Substitutions in a nanobody directed at a bacterial cyclophilin-like fold protein

The nanobody covered a surface of the target made of short stretches of strand and the neighbouring loops, where aromatic and aliphatic side chains lay among charged ones. The target was a bacterial cyclophilin-like fold protein, possibly a single domain of it. All structures and changes in binding came from computation on predicted interfaces, and none was measured.

Target sequence: MKIKITAGGRTLTATLEDNPTSRALMEKLPLTLPMMDLYGREMCYHFAEPLPTGMLTSKGYAVGDLAYWPPRHSLVILYRQNGEHFERQHMGHIDSGVGLFEGIGDTEVLFETAE

Starting nanobody sequence: QVQLVESGGGVVQAGGSLRLSCAASGSSFEIEQTAWYRQAPGNVRRLVAAIDSDSDFPNYEDSVRGRFTISRDNAENTVSLQMNSLKPEDTAIYYCNVVTFGPGGYDFDRSWGQGTQVTVSS

Modelled complex:
Amino acid sequence: MKIKITAGGRTLTATLEDNPTSRALMEKLPLTLPMMDLYGREMCYHFAEPLPTGMLTSKGYAVGDLAYWPPRHSLVILYRQNGEHFERQHMGHIDSGVGLFEGIGDTEVLFETAE
Amino acid sequence: QVQLVESGGGVVQAGGSLRLSCAASGSSFEIEQTAWYRQAPGNVRRLVAAIDSDSDFPNYEDSVRGRFTISRDNAENTVSLQMNSLKPEDTAIYYCNVVTFGPGGYDFDRSWGQGTQVTVSS
């Protein structure tokens, strides 16, 4: 599954894995989300209601990963590595260009289906 | 709702050190993140260092890594930035920042201090 992610006037593509969380996100698109720039590491949005999850992982993440953190219903874009391992639903990966989020600050992020 | 008071700025020679401090006060909040940002003349405000209330994984801007250390005191609701080996390019207004949430756990808000000037002369 492919999506487009637009922030700061630039559009990136991401590839989502087929799992309950990614499918739930796809059903909500298009979304414009007010995402917070947190920890110098991630863009984060907290859904009011939880998304369904499949298999959670505590393995290390890669820069560019999209994930869902269940405790606060959080969609996260992991744009920088800090060495943390945390339990999350891995959703997919931004194909290239995730570095645009470094220094971007709190901003609206548009998520759309691709094709 | 959250008030932030910064201190510790000033003028220092290149190679010197400063310690910034920020005290958070107010009612009905929990802290998710504490951070320091800076704004040099003619530039946008940029993250310097951030730390999560629930983890030991601070993040630093690449240019300050190894020179600056963020720390927090949960009992006093304070965050500090130890700045060593200061360079002229560190000259900026430094802002304390917190991200808080209310008792429901999903209403997140970002609050800023008024800023403290750091000037590093060569």
């Amino acid at each position: 599954m492919k999506i487009k992610i637009t922030a700061g006037g630039r559009t990136l593509t991401a590839t989502l894995e087929d799992n309950p969380t990614s499918r739930a996100l796809m059903e909500k698109l298009p979304l414009t989300l007010p995402m917070m720039d947190l920890y110098g590491r991630e863009m984060c949005y907290h859904f009011a209601e939880p998304l369904p999850t499949g298999m959670l992982t505590s393995k290390g993440y890669a820069v560019g990963d999209l994930a869902y953190w269940p405790p606060r219903h959080s969609l996260v874009i992991l744009y920088r590595q800090n060495g943390e391992h945390f339990e999350r639903q891995h959703m997919g990966h931004i194909d290239s260009g995730v570095g645009l989020f470094e220094g971007i600050g709190d901003t609206e992020v548009l998520f759309e289906t691709a094709e | 709702q959250v008030q932030l008071v910064e201190s510790g700025g000033g003028v220092v020679q290149a190679g010197g050190s400063l310690r910034l401090s920020c005290a958070a006060s107010g009612s009905s909040f929990e802290i998710e993140q504490t951070a320091w940002y800076r704004q040099a003349p003619g530039n946008v405000r940029r993250l310097v260092a951030a730390i999560d209330s629930d983890s030991d994984f601070p993040n630093y801007e690449d240019s300050v890594r190894g020179r600056f250390t963020i720390s927090r005191d949960n009992a006093e609701n304070t965050v500090s930035l130890q700045m060593n080996s200061l360079k002229p390019e560190d000259t900026a207004i430094y802002y304390c920042n917190v991200v808080t949430f209310g008792p429901g756990g999903y209403d997140f808000d970002r609050s800023w201090g008024q800023g403290t000037q750091v000037t590093v002369s060569s």

Residues were numbered sequentially along each chain, without an antibody numbering scheme. Each mutant was made from, and compared with, the best design up to that point, called the parent.

With D52K in CDR2, the predicted association with the target improved greatly. The aspartate had rested against target Y39, close to the like charge of target E84. Lysine kept the tyrosine contact and formed a salt bridge with E84, and turning repulsion into attraction probably outweighed its proximity to target R41. Binder E32 also gained a salt bridge with target R72, and binder F57 a backbone hydrogen bond to target N82. This mutant became the parent.

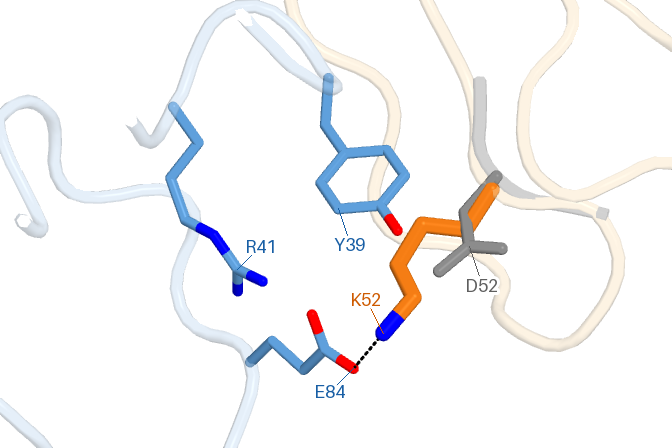
D52K beside target Y39, R41 and E84, with the old side chain in gray, the new one in orange and target residues in blue. Dashes in these pictures mark polar contacts in a single prediction; only those that persist from model to model count as bonds in the text.

The CDR2 mutant S55T was judged an equivalent binder in the model. Serine and threonine both only grazed target E84, so the added methyl group apparently had little to engage. Small gains elsewhere came with losses that included the bridge from binder E32 to target R72. The parent was retained.

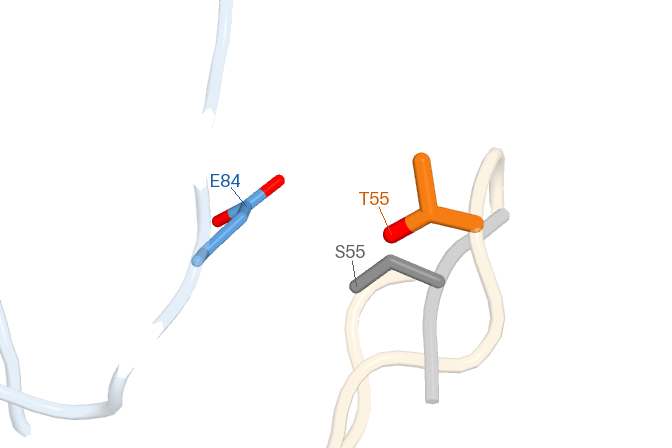
S55T with target E84.

F108V, in CDR3, was expected to leave the complex about as stable as before. The phenylalanine had lain against target H46 and R72, whereas valine touched target M36. Binder F101 moved onto H46, and binder E30 replaced E32 as the salt-bridge partner of R72, which may have compensated for the missing ring. The substitution was not kept.

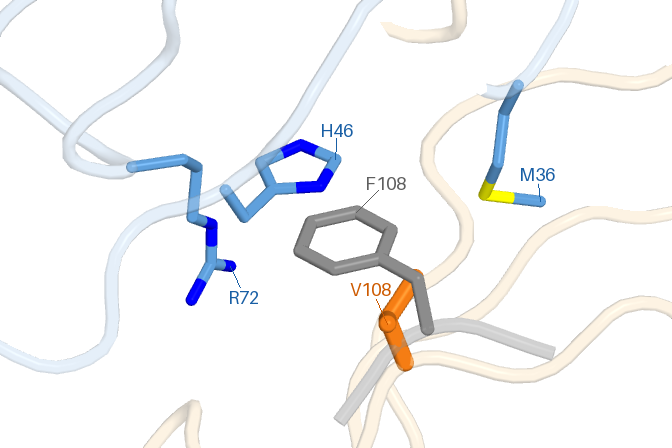
F108V with target M36, H46 and R72.

For the mutant combining F57V, Y106F and F108L, the predicted strength of binding fell. In CDR2, F57 had covered target N82, G83 and E84, but valine scarcely reached N82 and lacked the backbone hydrogen bond. In CDR3, F106 kept the tyrosine's contacts with target R72 and H73 and added H46, while L108 met target M36 and H46. Lost packing at position 57 was a plausible cause, though not an isolated one, and the parent stood.

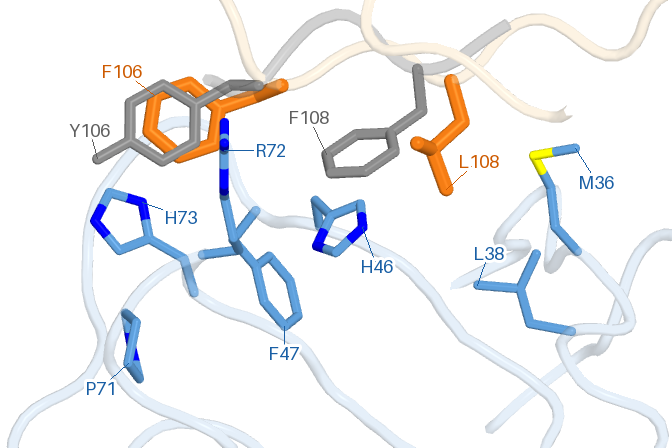
Y106F and F108L amid target residues including M36, H46, R72 and H73.

F108A was likely an improvement in binding. Alanine gave up target H46 and R72 for M36, binder F101 took over H46, and binder E30 replaced E32 in pairing with R72. Valine had produced the same rearrangement without a benefit, so the contacts did not explain the difference, although a smaller side chain may have let the loop settle more easily. F108A was carried forward alongside D52K.

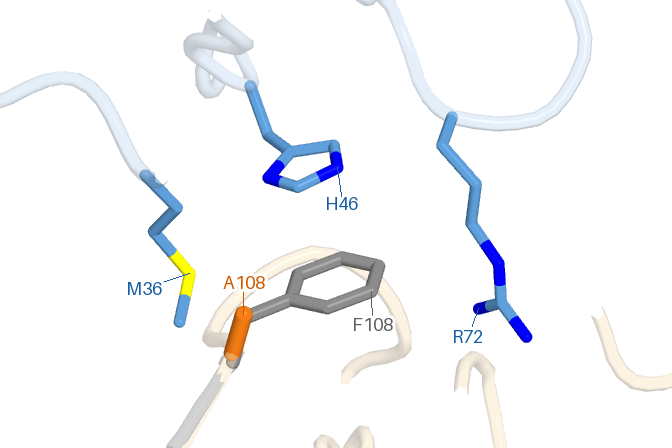
F108A with target M36, H46 and R72.

Relative to this parent, Y106S made the nanobody a poorer predicted binder. The tyrosine had leaned on target R72 and H73, both of which can stack with an aromatic ring. Serine made no lasting contact, presumably because it was too short, and was discarded.

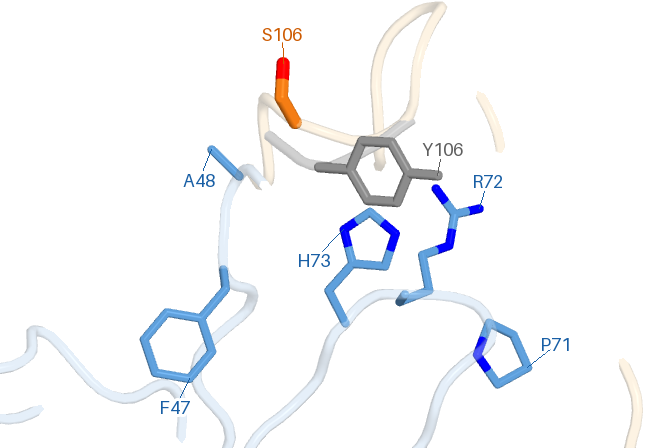
Y106S near target F47, A48, P71, R72 and H73.

With P58T in CDR2, the modelled association deteriorated. Proline had only brushed target N82, and threonine had no stable contact. Binder F57 and Y60 lost their backbone hydrogen bonds to target N82 and R80, respectively, and binder N59 no longer pressed against target G40. The rigid proline may therefore have held its neighbours in register, and it was retained.

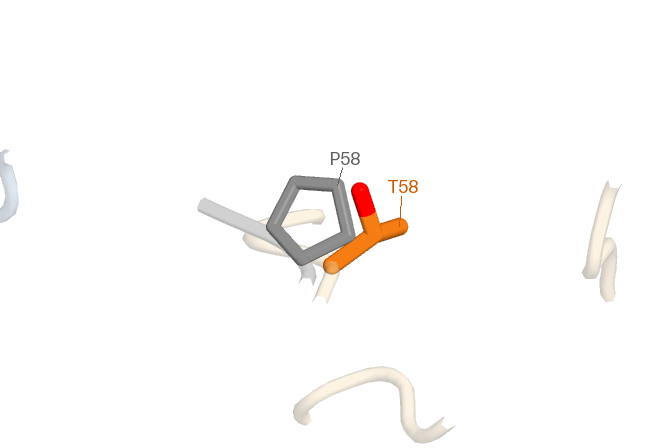
P58T, with no target residue close enough to be drawn.

The computed verdict on the E32I, Q33E and D56G mutant was an equivalent binder. In CDR1, I32 lost the glutamate's hydrogen bond to target Y39 and only skimmed L38, Y39 and R72 of the target. E33 preserved the glutamine's hydrogen bond to the Y39 backbone, and position 56 in CDR2 made no steady contact in either form. Opposing effects could have cancelled, and the parent was unchanged.

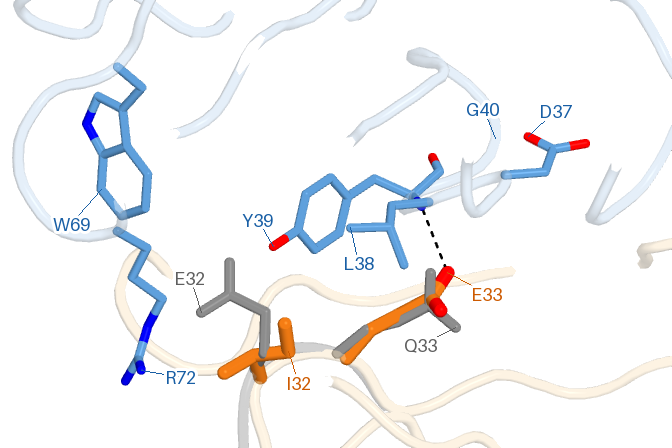
Q33E and E32I among target residues including L38, Y39 and R72.

Together, A50V, S55D and Y106L were expected to weaken the complex. V50 in CDR2 touched target Y39 as alanine had, and L106 still reached target R72 and H73, though without a ring. D55 placed a negative charge near target E84, recreating the kind of repulsion that D52K had removed. Any of these might have contributed, and none was kept.

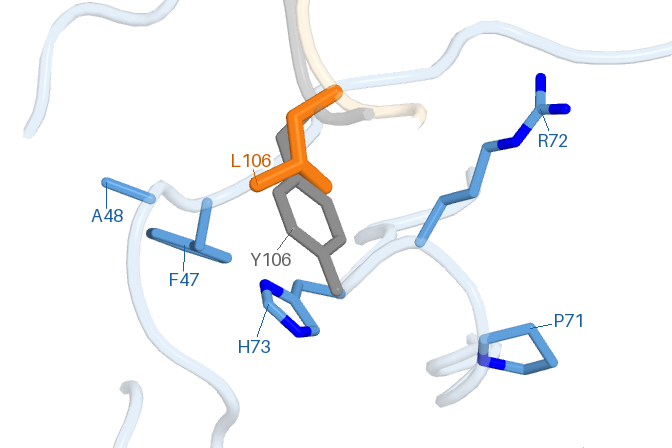
Y106L near target F47, A48, P71, R72 and H73.

For the CDR3 mutant D107T, the predicted strength of binding persisted. Neither residue engaged the target steadily, which suggested that this charge mattered little to the interface. The parent remained in place.

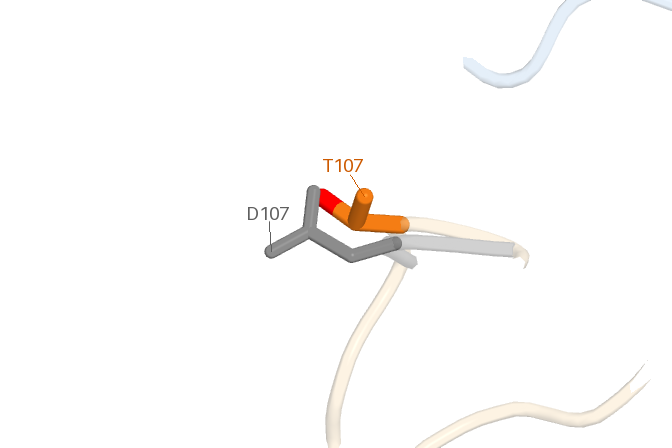
D107T, with no target residue near enough to be shown.

Y106E was a probable setback for binding. Although glutamate could in principle have paired with target R72, it formed no stable contact, and the tyrosine's packing against R72 and H73 disappeared. Binder G105 also lost its backbone hydrogen bond to R72. As with serine, the site seemed to need a broad packing surface, and tyrosine was retained.

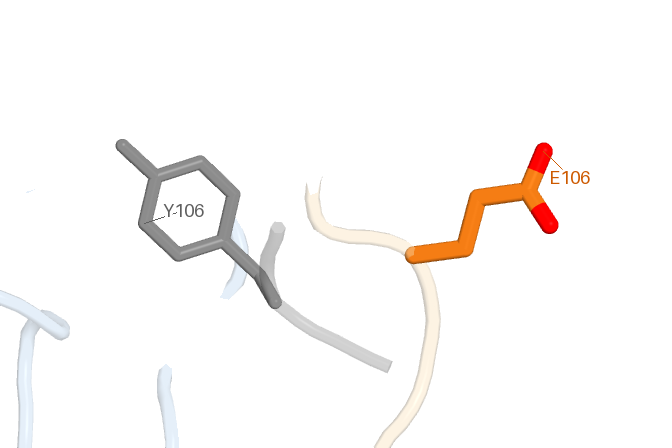
Y106E, with the old binder overlaid on the new pose and no target residue close enough to be drawn.

Compared with the parent, N59M, V99F and R110N together gave a far poorer predicted binder. In the parent, N59 of CDR2 had hydrogen-bonded to target R80 and the G40 backbone, and V99 of CDR3 had nestled against target M36 and L38. R110, also in CDR3, had touched M36, bonded to the target D37 backbone and formed a salt bridge with target D106. The mutant could not be placed reliably, so its contacts were unknown. Lost polar anchors and crowding by phenylalanine were both possible causes, and it was dropped.

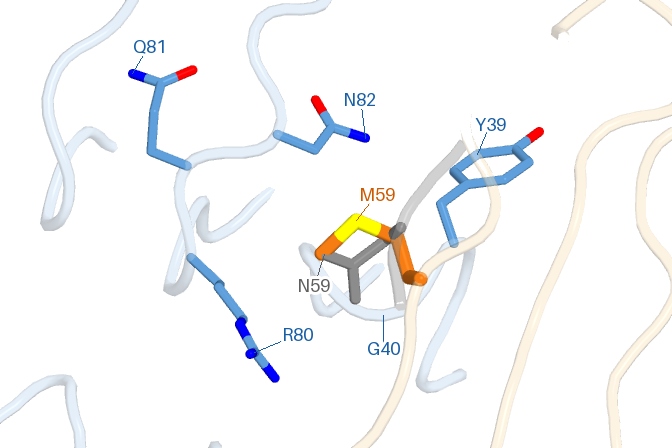
N59M with target Y39, G40, R80, Q81 and N82.

With D56G alone, the computed association improved. Neither residue held a contact with the target, so the effect was presumably indirect, through a more flexible CDR2 or less negative charge. Binder K52 now lay against target E84, binder D54 reached target W69, and binder E32 moved its hydrogen bond from target Y39 to H46. The earlier mutant containing D56G had shown no gain, suggesting that its CDR1 substitutions had masked one. D56G joined the parent.

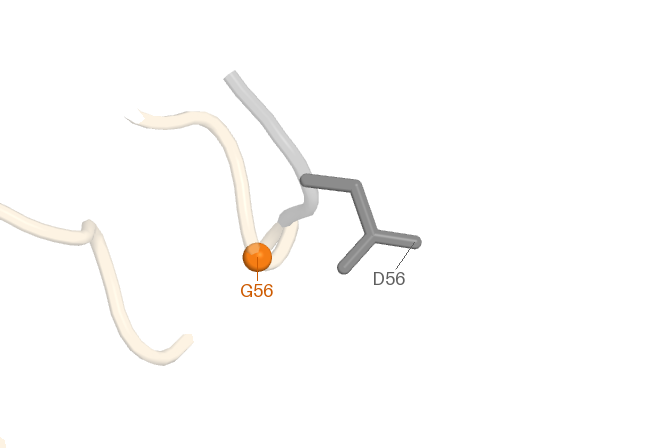
D56G, with the old binder superimposed on the new pose and no target residue close enough to be drawn.

The mutant carrying E32I, S55T and G102D was rated an improved binder in the model. I32 exchanged the glutamate's contacts with target L38 and H46 for packing against target R72. T55 lost a hydrogen bond that serine made to target E84 in this parent, and position 102 in CDR3 stayed out of steady contact. Binder contacts with target W69 also lapsed, so the contacts gave no clear account of the gain, and no single substitution could be credited. All three were carried forward.

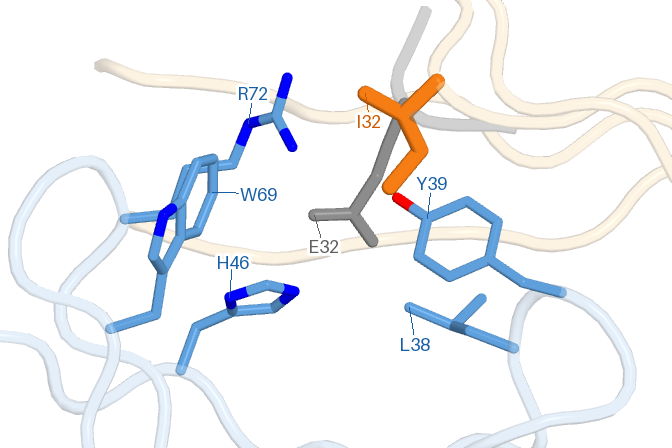
E32I with target L38, Y39, H46, W69 and R72.

F57S, F101Y and Y106V in combination were expected to weaken the complex greatly. S57 abandoned the target's N82 to E84 loop, and V106 kept target R72 and H73 but lost A48. Y101 in CDR3 retained the contacts with target H46 and R72 and added a hydrogen bond to H46, while binder I32 left R72. The loss of aromatic surface at positions 57 and 106 probably dominated, though neither was isolated here. The parent was kept.

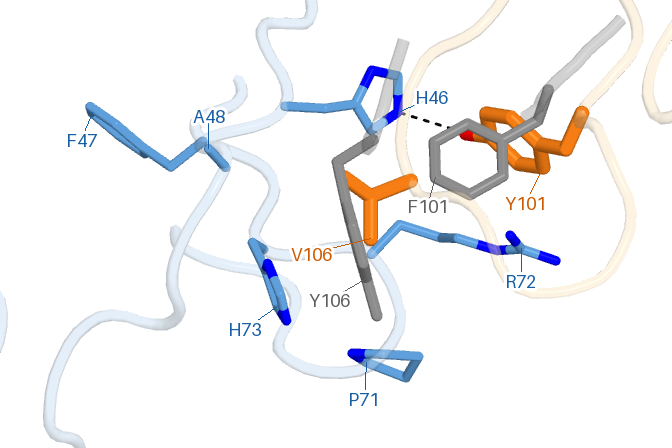
Y106V and F101Y among target residues including H46, A48, R72 and H73.

For the CDR3 mutant P103D, predicted binding declined. Neither residue made a persistent contact, and binder I32 lost its packing against target R72. The contacts explained little, although proline may have stabilised the shape of the loop. The substitution was not adopted.

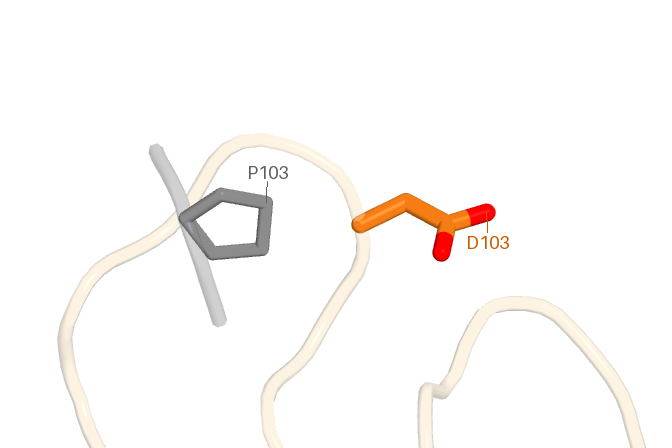
P103D, with the old binder laid over the new pose and no target residue close enough to be drawn.

The best design overall thus carried E32I, D52K, S55T, D56G, G102D and F108A. Its interface was modelled with confidence, and it was predicted to bind far better than the starting nanobody.

Final nanobody sequence: QVQLVESGGGVVQAGGSLRLSCAASGSSFEIIQTAWYRQAPGNVRRLVAAIKSDTGFPNYEDSVRGRFTISRDNAENTVSLQMNSLKPEDTAIYYCNVVTFDPGGYDADRSWGQGTQVTVSS

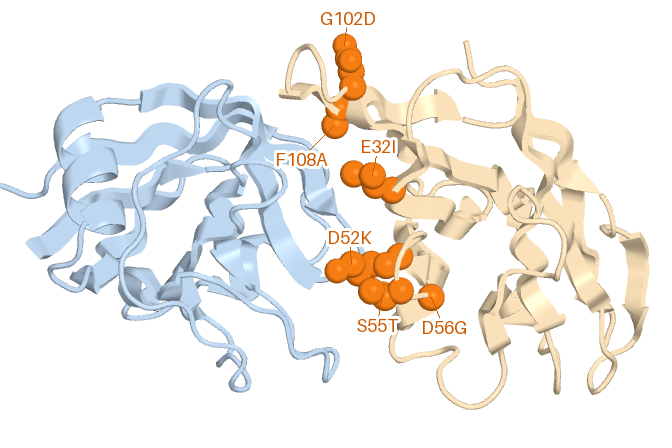
The final complex, with the target in pale blue, the binder in pale orange and side chains that differ from the start as orange spheres.

The predictions favored a positive side chain at binder position 52, facing target E84, together with glycine at 56 and alanine at 108. They favored tyrosine at 106 against target R72 and H73 and, on evidence from combined substitutions only, phenylalanine at 57 over the N82 to E84 loop. The modelled interface also rested on binder Q33, A50 and N59 around target Y39, binder V99 against target M36 and L38, and binder F101 against target H46 and R72. Salt bridges ran from binder E30, D62 and R110 to target R72, R80 and D106, respectively, although none was tested alone. The predictions argued against acidic residues close to target E84, small polar or acidic residues at binder position 106, the tested replacements of binder P58 and P103, and changing binder N59, V99 and R110 together.